# Reading a minibinder's interface with a DUF4286 protein

A phenylalanine projects from a helix of the target, a bacterial DUF4286 family protein, beside a hydrophobic pocket between helices and strands. A 74-residue minibinder is modelled against this surface. All structures and binding effects here come from computation, not from experiments.

Target sequence: MDLYHIWCNLEPGTSDVEFCAAVDAYLGALRAEGRIAGHRITRRKLGLGPRELGEFHVAIEVEDLAQLDRAFLEVSTRGGPIEALHRAVNQHARDLSFALYRDFPDAGRRRGGELF

Starting binder: MEREEAERTFREELRILERLVEEILKAEDKKEKERIGDRKIRLIDRISEEYSPEDYPDLFEELRQYMYVFLFQV

Structure prediction before any mutation:
């Protein structure tokens, strides 16, 4: 399982609750089509954390790197409903940061499994 | 594998990735784009198994640009 992390701030004047609903609609549609495995939306607590990361954080769960790559290709080449859902999120997000993480230990790095 | 030979091999694989991305951009059919994308990802996975980012940080920086992971910004 891989985790794709996005941090962002909202454009001035954007409703925080409506933005989160838009993210849920967008990522929920991707999940319903099997393009991602799940997501979670969180917001900075107590102002605690590096200043360069935005106030909102979205974690996107994918089974592997191929699923993530296909999700991006789908979004970048698809018109209609998914494009509208993506635009509803993208138009309100700024100061985006990304990170990719994977489950660890993994099959090659478990204790007792490092013989090759 | 010697460091110099390993770097030469890694750079050859980066050139292959570049050509695969060009093929994806040229393809008009979504299924063809997906098939070429799968080849790209399999190669990236093989590279990640053979090389450590700690040992080859600059080459991994180049590798990462072939991942289209900008789900909010496209």
């Amino acid at each position: 399982m891989d985790l794709y992390h996005i941090w962002c701030n909202l454009e001035p004047g954007t409703s925080d609750v409506e933005f989160c609903a838009a993210v849920d609609a967008y990522l929920g549609a991707l999940r319903a089509e099997g393009r991602i495995a799940g997501h979670r939306i969180t917001r900075r607590k107590l102002g605690l954390g590096p200043r360069e990361l935005g106030e909102f954080h979205v974690a996107i769960e994918v089974e592997d790197l191929a699923q993530l790559d296909r999700a991006f290709l789908e979004v970048s080449t698809r018109g209609g409903p998914i494009e509208a859902l993506h635009r509803a999120v993208n138009q309100h997000a700024r100061d985006l940061s990304f990170a990719l993480y994977r489950d660890f230990p993994d099959a090659g790095r478990r204790r007792g499994g490092e013989l090759f | 594998m010697e460091r110099e030979e390993a770097e030469r091999t890694f750079r050859e694989e980066l050139r292959i990735l570049e050509r695969l991305v060009e093929e994806i951009l040229k393809a008009e059919d979504k299924k063809e784009k997906e098939r070429i994308g799968d080849r790209k990802i399999r190669l990236i996975d093989r590279i990640s198994e053979e090389y450590s980012p700690e040992d080859y940080p600059d080459l991994f920086e180049e590798l990462r640009q072939y991942m289209y992971v900008f789900l909010f910004q496209v």

Mutations always refer to the binder, and each step is made on the best design so far and compared with it.

## The second and third helices

Q: Step 1 is E34Y/F70Y. Binder E34 lies near the like-charged target E74, and binder F70 rests on target F98. Do these mutations make a weaker predicted binder?

A: No, binding is about unchanged, and neither is kept. Y34 hydrogen-bonds to target E74 and packs against R70 and L73, while Y70 has no lasting contact. Gain and loss may cancel.

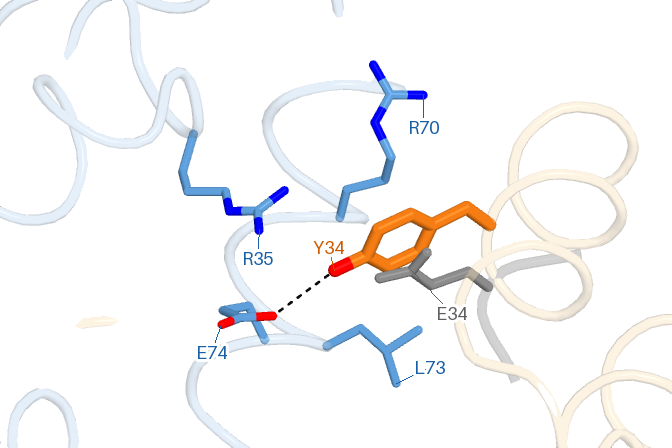
E34Y near target R70, L73 and E74, with the old side chain gray, the new one orange and target residues blue. Only one of the repeated predictions is pictured each time, with dashes for its possible hydrogen bonds; a bond that most other predictions lack is treated as absent in the text.

Q: Step 2, E34R, reverses the charge beside target E74. Is this variant expected to bind less well?

A: Yes, less well, and it is dropped. No reliable binding mode emerges, so contacts cannot explain why a seemingly complementary charge fails to help.

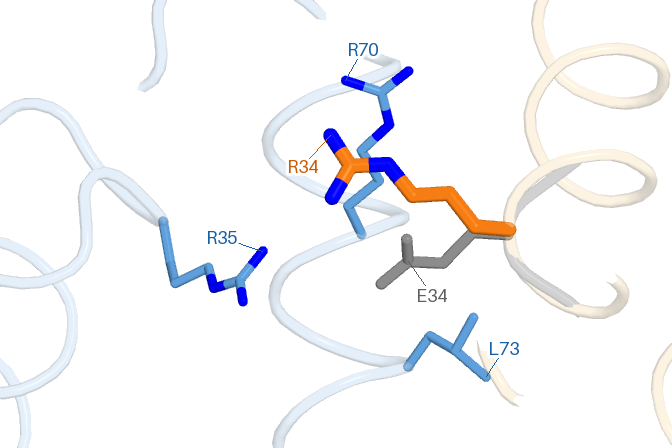
E34R laid onto the earlier pose, with target R35, R70 and L73.

Q: Step 3 is M67R/L71V. Binder M67 touches target L65 and D69; binder L71 packs against target Y4, L68, A71 and F72. Does the modelled binder attach better?

A: No, less well, with an uncertain placement. Valine may be too short and arginine too polar for these contacts, but their effects cannot be separated.

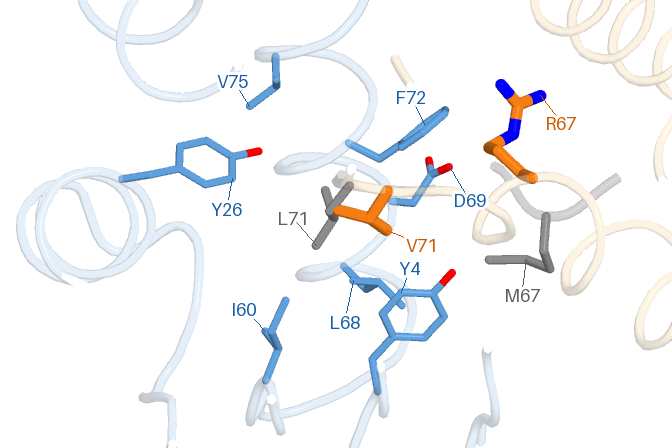
M67R/L71V among target Y4, L68, D69 and F72.

Q: Step 4 is S48R/Y68A. Binder S48 has no lasting contact, and binder Y68 leans on target F72. Is predicted binding weaker?

A: Yes, weaker, and the model cannot settle on a pose. Losing the aromatic ring is a plausible cause. The starting design still stands.

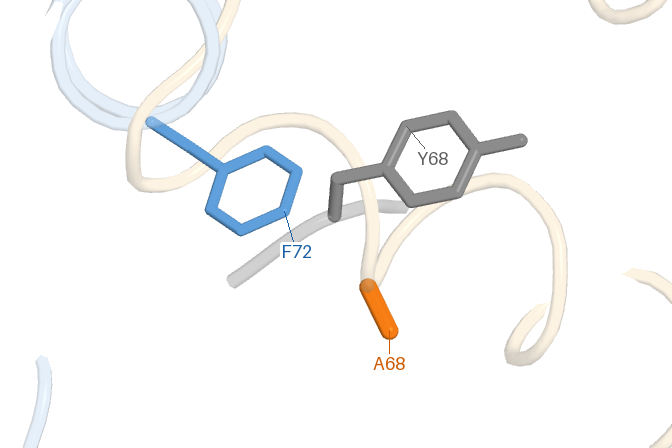
Y68A laid onto the earlier pose, beside target F72.

Q: Step 5 tries F70Y alone, changing the ring that touches target F98. Is the variant predicted to bind less well?

A: No, about as well, and it is not kept. Y70 only grazes target F72, apparently finding no snug site in this arrangement.

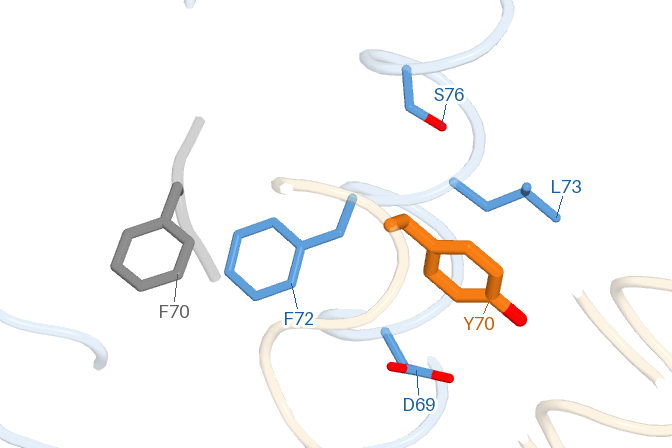
F70Y near target F72 and S76, with the old binder laid onto the new pose.

Q: Step 6 is L25Q/R42D/S48R/V69Q. Of these binder residues, only V69 has steady contacts, packing on target Y4 and L68 and making a backbone hydrogen bond to Y4. Can you say whether the modelled binder attaches better?

A: Yes, far better, and all four mutations carry forward. The pose shifts. Q69 keeps the backbone bond and lies on target F98, R48 brushes target L73, and Q25 and D42 make no steady contact.

Binder E34 and D38 now form salt bridges with target R87 and R78. Binder K30 loses its salt bridge to target E74 but escapes the like charges of R35 and R78. Better charge matching may explain the gain, though no single mutation can be credited.

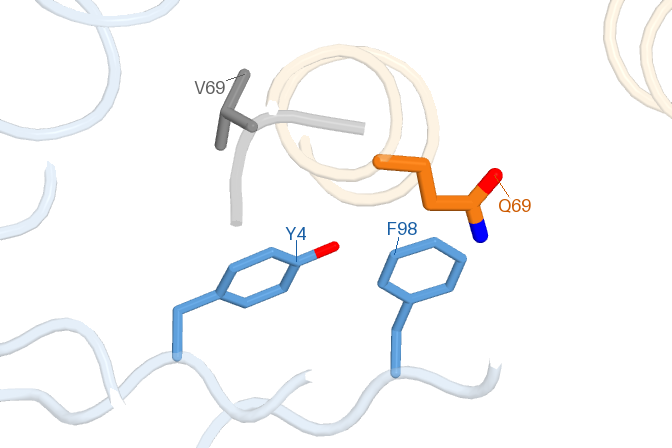
V69Q with target Y4 and F98, the old binder laid onto the new pose.

## The third helix and the pocket

Q: Step 7 is R64L. In the shifted pose, binder R64 forms a salt bridge with target D69. Does leucine weaken predicted binding?

A: Yes, greatly, leaving no dependable pose. Leucine cannot pair with a carboxylate, which suggests that this salt bridge helps hold the helix in place.

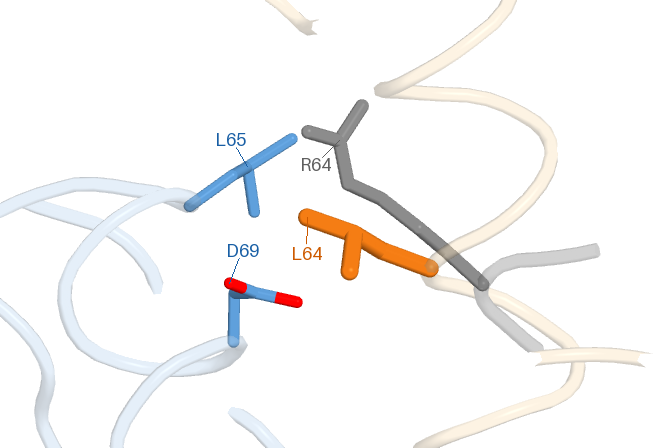
R64L beside target L65 and D69.

Q: Step 8 is F72V. Binder F72 sits in the pocket among target I6, V23, Y26, L27, V58 and V89. Is the variant expected to bind less well?

A: Yes, far less well, and its placement is unresolved. Valine is hydrophobic too, but probably leaves much of the pocket empty.

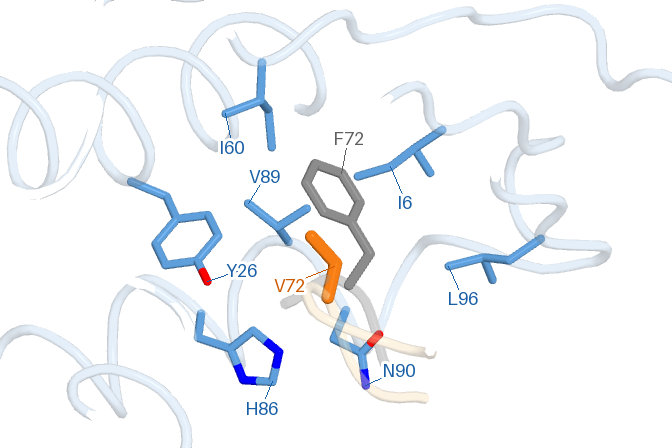
F72V amid target I6, Y26, I60 and V89.

Q: Step 9 returns to F70Y. Binder F70 now packs on target F72, V75, S76 and H86, with a backbone hydrogen bond to H86. Is the binder predicted to attach better?

A: Yes, far better, and Y70 is kept. It touches the same residues, while binder I41 gains contact with target F72 and binder Q73 loses a backbone bond to H86. These changes do not clearly explain so large a gain. The mutation was neutral in step 5, so its value seems to depend on the pose.

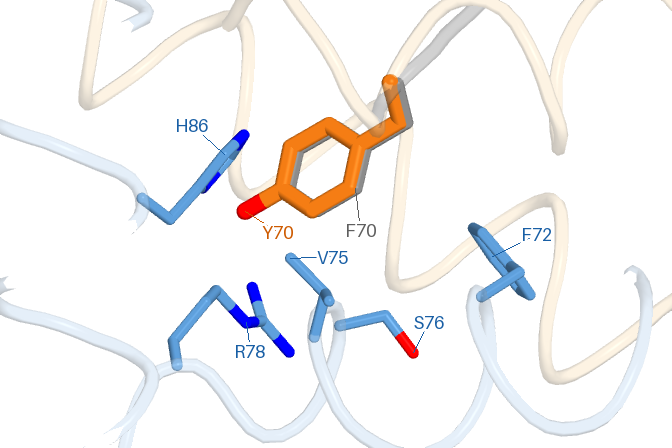
F70Y against target F72, V75, S76 and H86.

## Around the target's phenylalanine

Q: Step 10 is E34K/I44A/M67L/Q73M. Binder E34 pairs with target R87, I44 touches target F72, M67 touches target D69 and F72, and Q73 rests on target F98. Is this a weaker predicted binder?

A: Yes, much weaker. K34 loses the salt bridge, A44 no longer reaches the ring, and L67 keeps only target F72; M73 stays on F98. Lost charge pairing and thinner packing may both contribute.

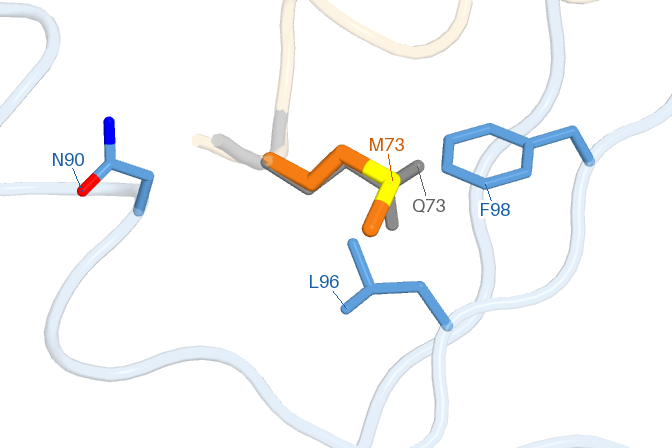
Q73M near target N90, L96 and F98.

Q: Step 11 is Y68L/Y70E. Binder Y68 packs on target Y4, L68 and D69 and hydrogen-bonds to D69 and the L65 backbone. Binder Y70 lies against target F72, V75, S76 and H86. Does the modelled variant bind less well?

A: Yes, far less well, with no trustworthy pose. Leucine lacks the hydroxyl, and glutamate brings charge to a largely nonpolar patch; either could be responsible.

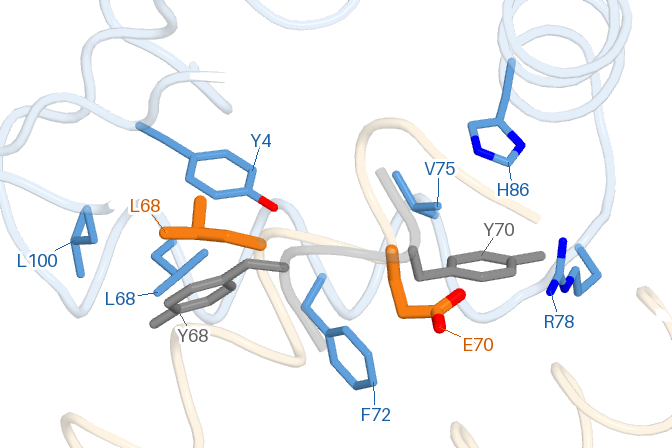
Y68L/Y70E with target Y4, L68, F72 and H86.

Q: Step 12 is I41N/R48L/M67Q/Q69N. Binder I41 touches target F72, S76 and R78, and R48 touches target L73. Binder M67 lies on target D69 and F72, while Q69 meets target Y4 and F98. Is better attachment predicted?

A: No, much poorer, and the binder has no clear placement. Polar amides at binder positions 41 and 67 probably cover target F72 badly, though neither is tested alone.

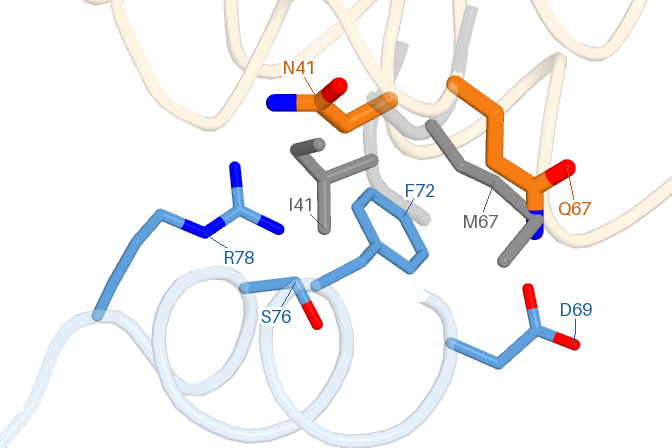
I41N/M67Q around target D69, F72, S76 and R78.

## The tail and neighbouring helix contacts

Q: Step 13 is Q73D/V74N. Binder Q73 rests on target F98, and V74 just brushes target N90. Does predicted binding weaken?

A: No, it is about unchanged, and the pair is not kept. D73 makes only glancing contacts, while N74 hydrogen-bonds to target R87. The tail seems tolerant of polar residues.

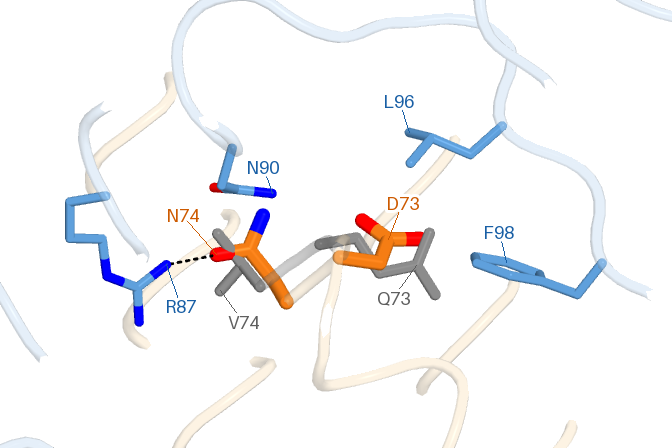
Q73D/V74N near target R87, N90, L96 and F98.

Q: Step 14 is D38I/L71V. Binder D38 pairs with target R78. Binder L71 packs on target L68, A71 and V75, with backbone hydrogen bonds to Y26 and H86. Is the variant expected to bind less well?

A: Yes, far less well, without a settled pose. Isoleucine cannot form the salt bridge, and valine shortens a well-packed side chain. L71V also featured in step 3's decline, but is never isolated.

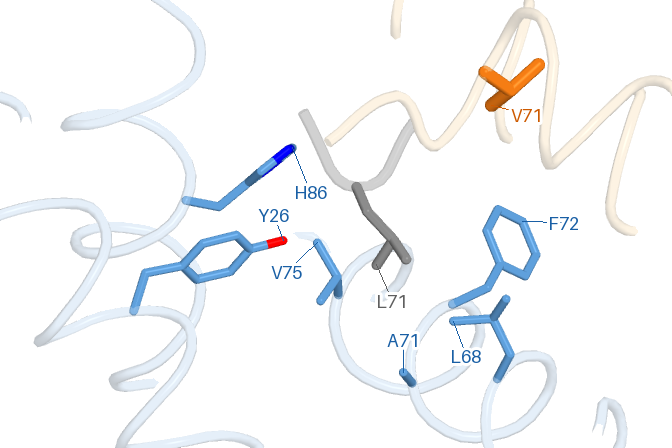
L71V laid onto the earlier pose, with target Y26, L68, A71 and V75.

Q: Step 15 is Y68A alone, replacing the tyrosine that meets target Y4, L65, L68 and D69. Does the modelled binder attach better?

A: No, far less well, and no convincing pose remains. This isolates binder position 68, where the ring's packing and the hydroxyl's hydrogen bonds are the likely losses.

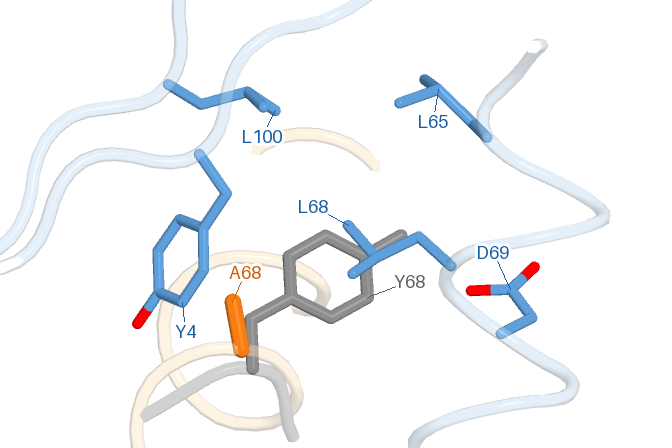
Y68A beside target Y4, L65, L68 and D69.

## The second helix and the pocket's rim

Q: Step 16 is I36V/D45L. Binder I36 has no steady target contact, and D45 grazes target F72 and R78. Is predicted binding weaker?

A: No, stronger, and both mutations carry forward. L45 packs on target F72, although binder I41 loses that contact and binder Y70 leaves target S76. Leucine plausibly suits the ring better than aspartate. V36 makes no steady contact, but an indirect contribution remains possible.

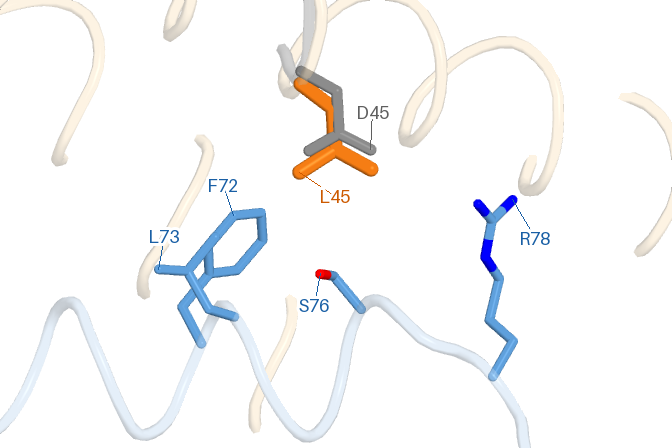
D45L near target F72, L73, S76 and R78.

Q: Step 17 is D42W/F60P/M67L/L71F. Binder D42 now pairs with target R78, and F60 grazes target D69. Binder M67 touches target D69 and F72, and L71 sits among target L68, A71 and V75. Is the variant predicted to bind less well?

A: Yes, far less well, and its pose is uncertain. Tryptophan removes a charge partner, proline may disrupt the third helix, and phenylalanine may crowd the leucine's site.

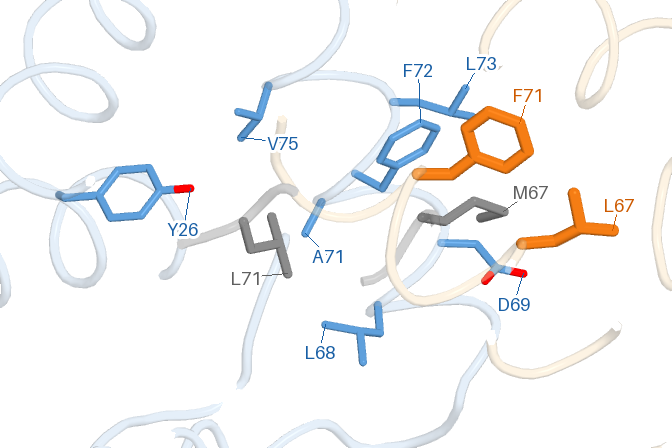
M67L/L71F laid onto the earlier pose, with target L68, D69, A71 and F72.

Q: Step 18 is K30N/E34D/Q69A/F72Y. Binder K30 brushes target Q91, E34 pairs with target R87, Q69 meets target Y4 and F98, and F72 fills the pocket. Would you expect the modelled binder to attach better?

A: No, it attaches far less well. N30, D34 and A69 keep their predecessors' contacts. Binder Y72 loses target V23, Y26, L27 and I60 and gains F19 and L96. A hydroxyl in this nonpolar pocket is the likeliest cause, though it is not isolated.

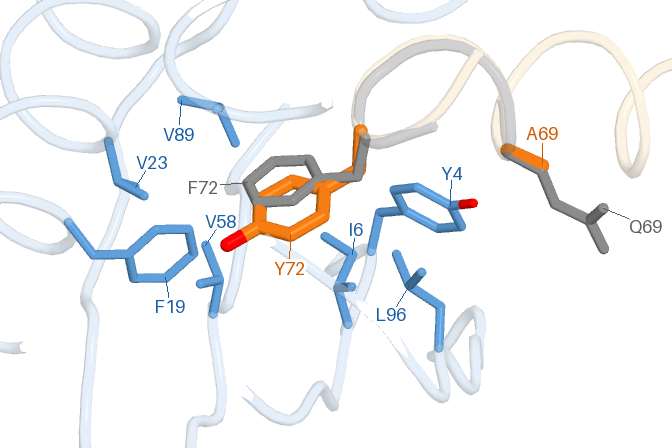
Q69A/F72Y with target Y4, I6, F19 and V89.

## What the target wants

The best design comes from step 16 and carries L25Q/I36V/R42D/D45L/S48R/V69Q/F70Y. It is predicted to bind far better than the starting design, with a confidently modelled interface.

Final binder: MEREEAERTFREELRILERLVEEIQKAEDKKEKERVGDRKIDLILRIREEYSPEDYPDLFEELRQYMYQYLFQV

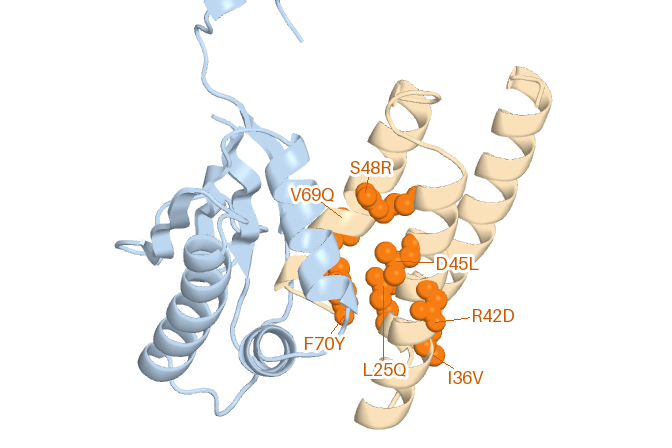
The whole final complex, with the target pale blue, the binder pale orange and side chains that differ from the start as orange spheres.

The predictions favor a third helix anchored by binder F72 in the hydrophobic pocket, Y68 packing and hydrogen-bonding near target D69, and R64 pairing with that aspartate. In the shifted pose they prefer tyrosine at binder position 70. Leucine appears to suit position 71, and backbone hydrogen bonds from positions 69 to 71 reach target Y4, Y26 and H86.

They also favor nonpolar cover for target F72 from binder I44, L45 and M67, and acidic residues at binder positions 34, 38 and 42 facing target R87 and R78, although this evidence comes from combined mutations. The tail seems more forgiving. The changes to avoid are shrinking binder Y68 or F72, removing the charge of R64 and, less certainly, resizing L71 or putting a polar group into the pocket.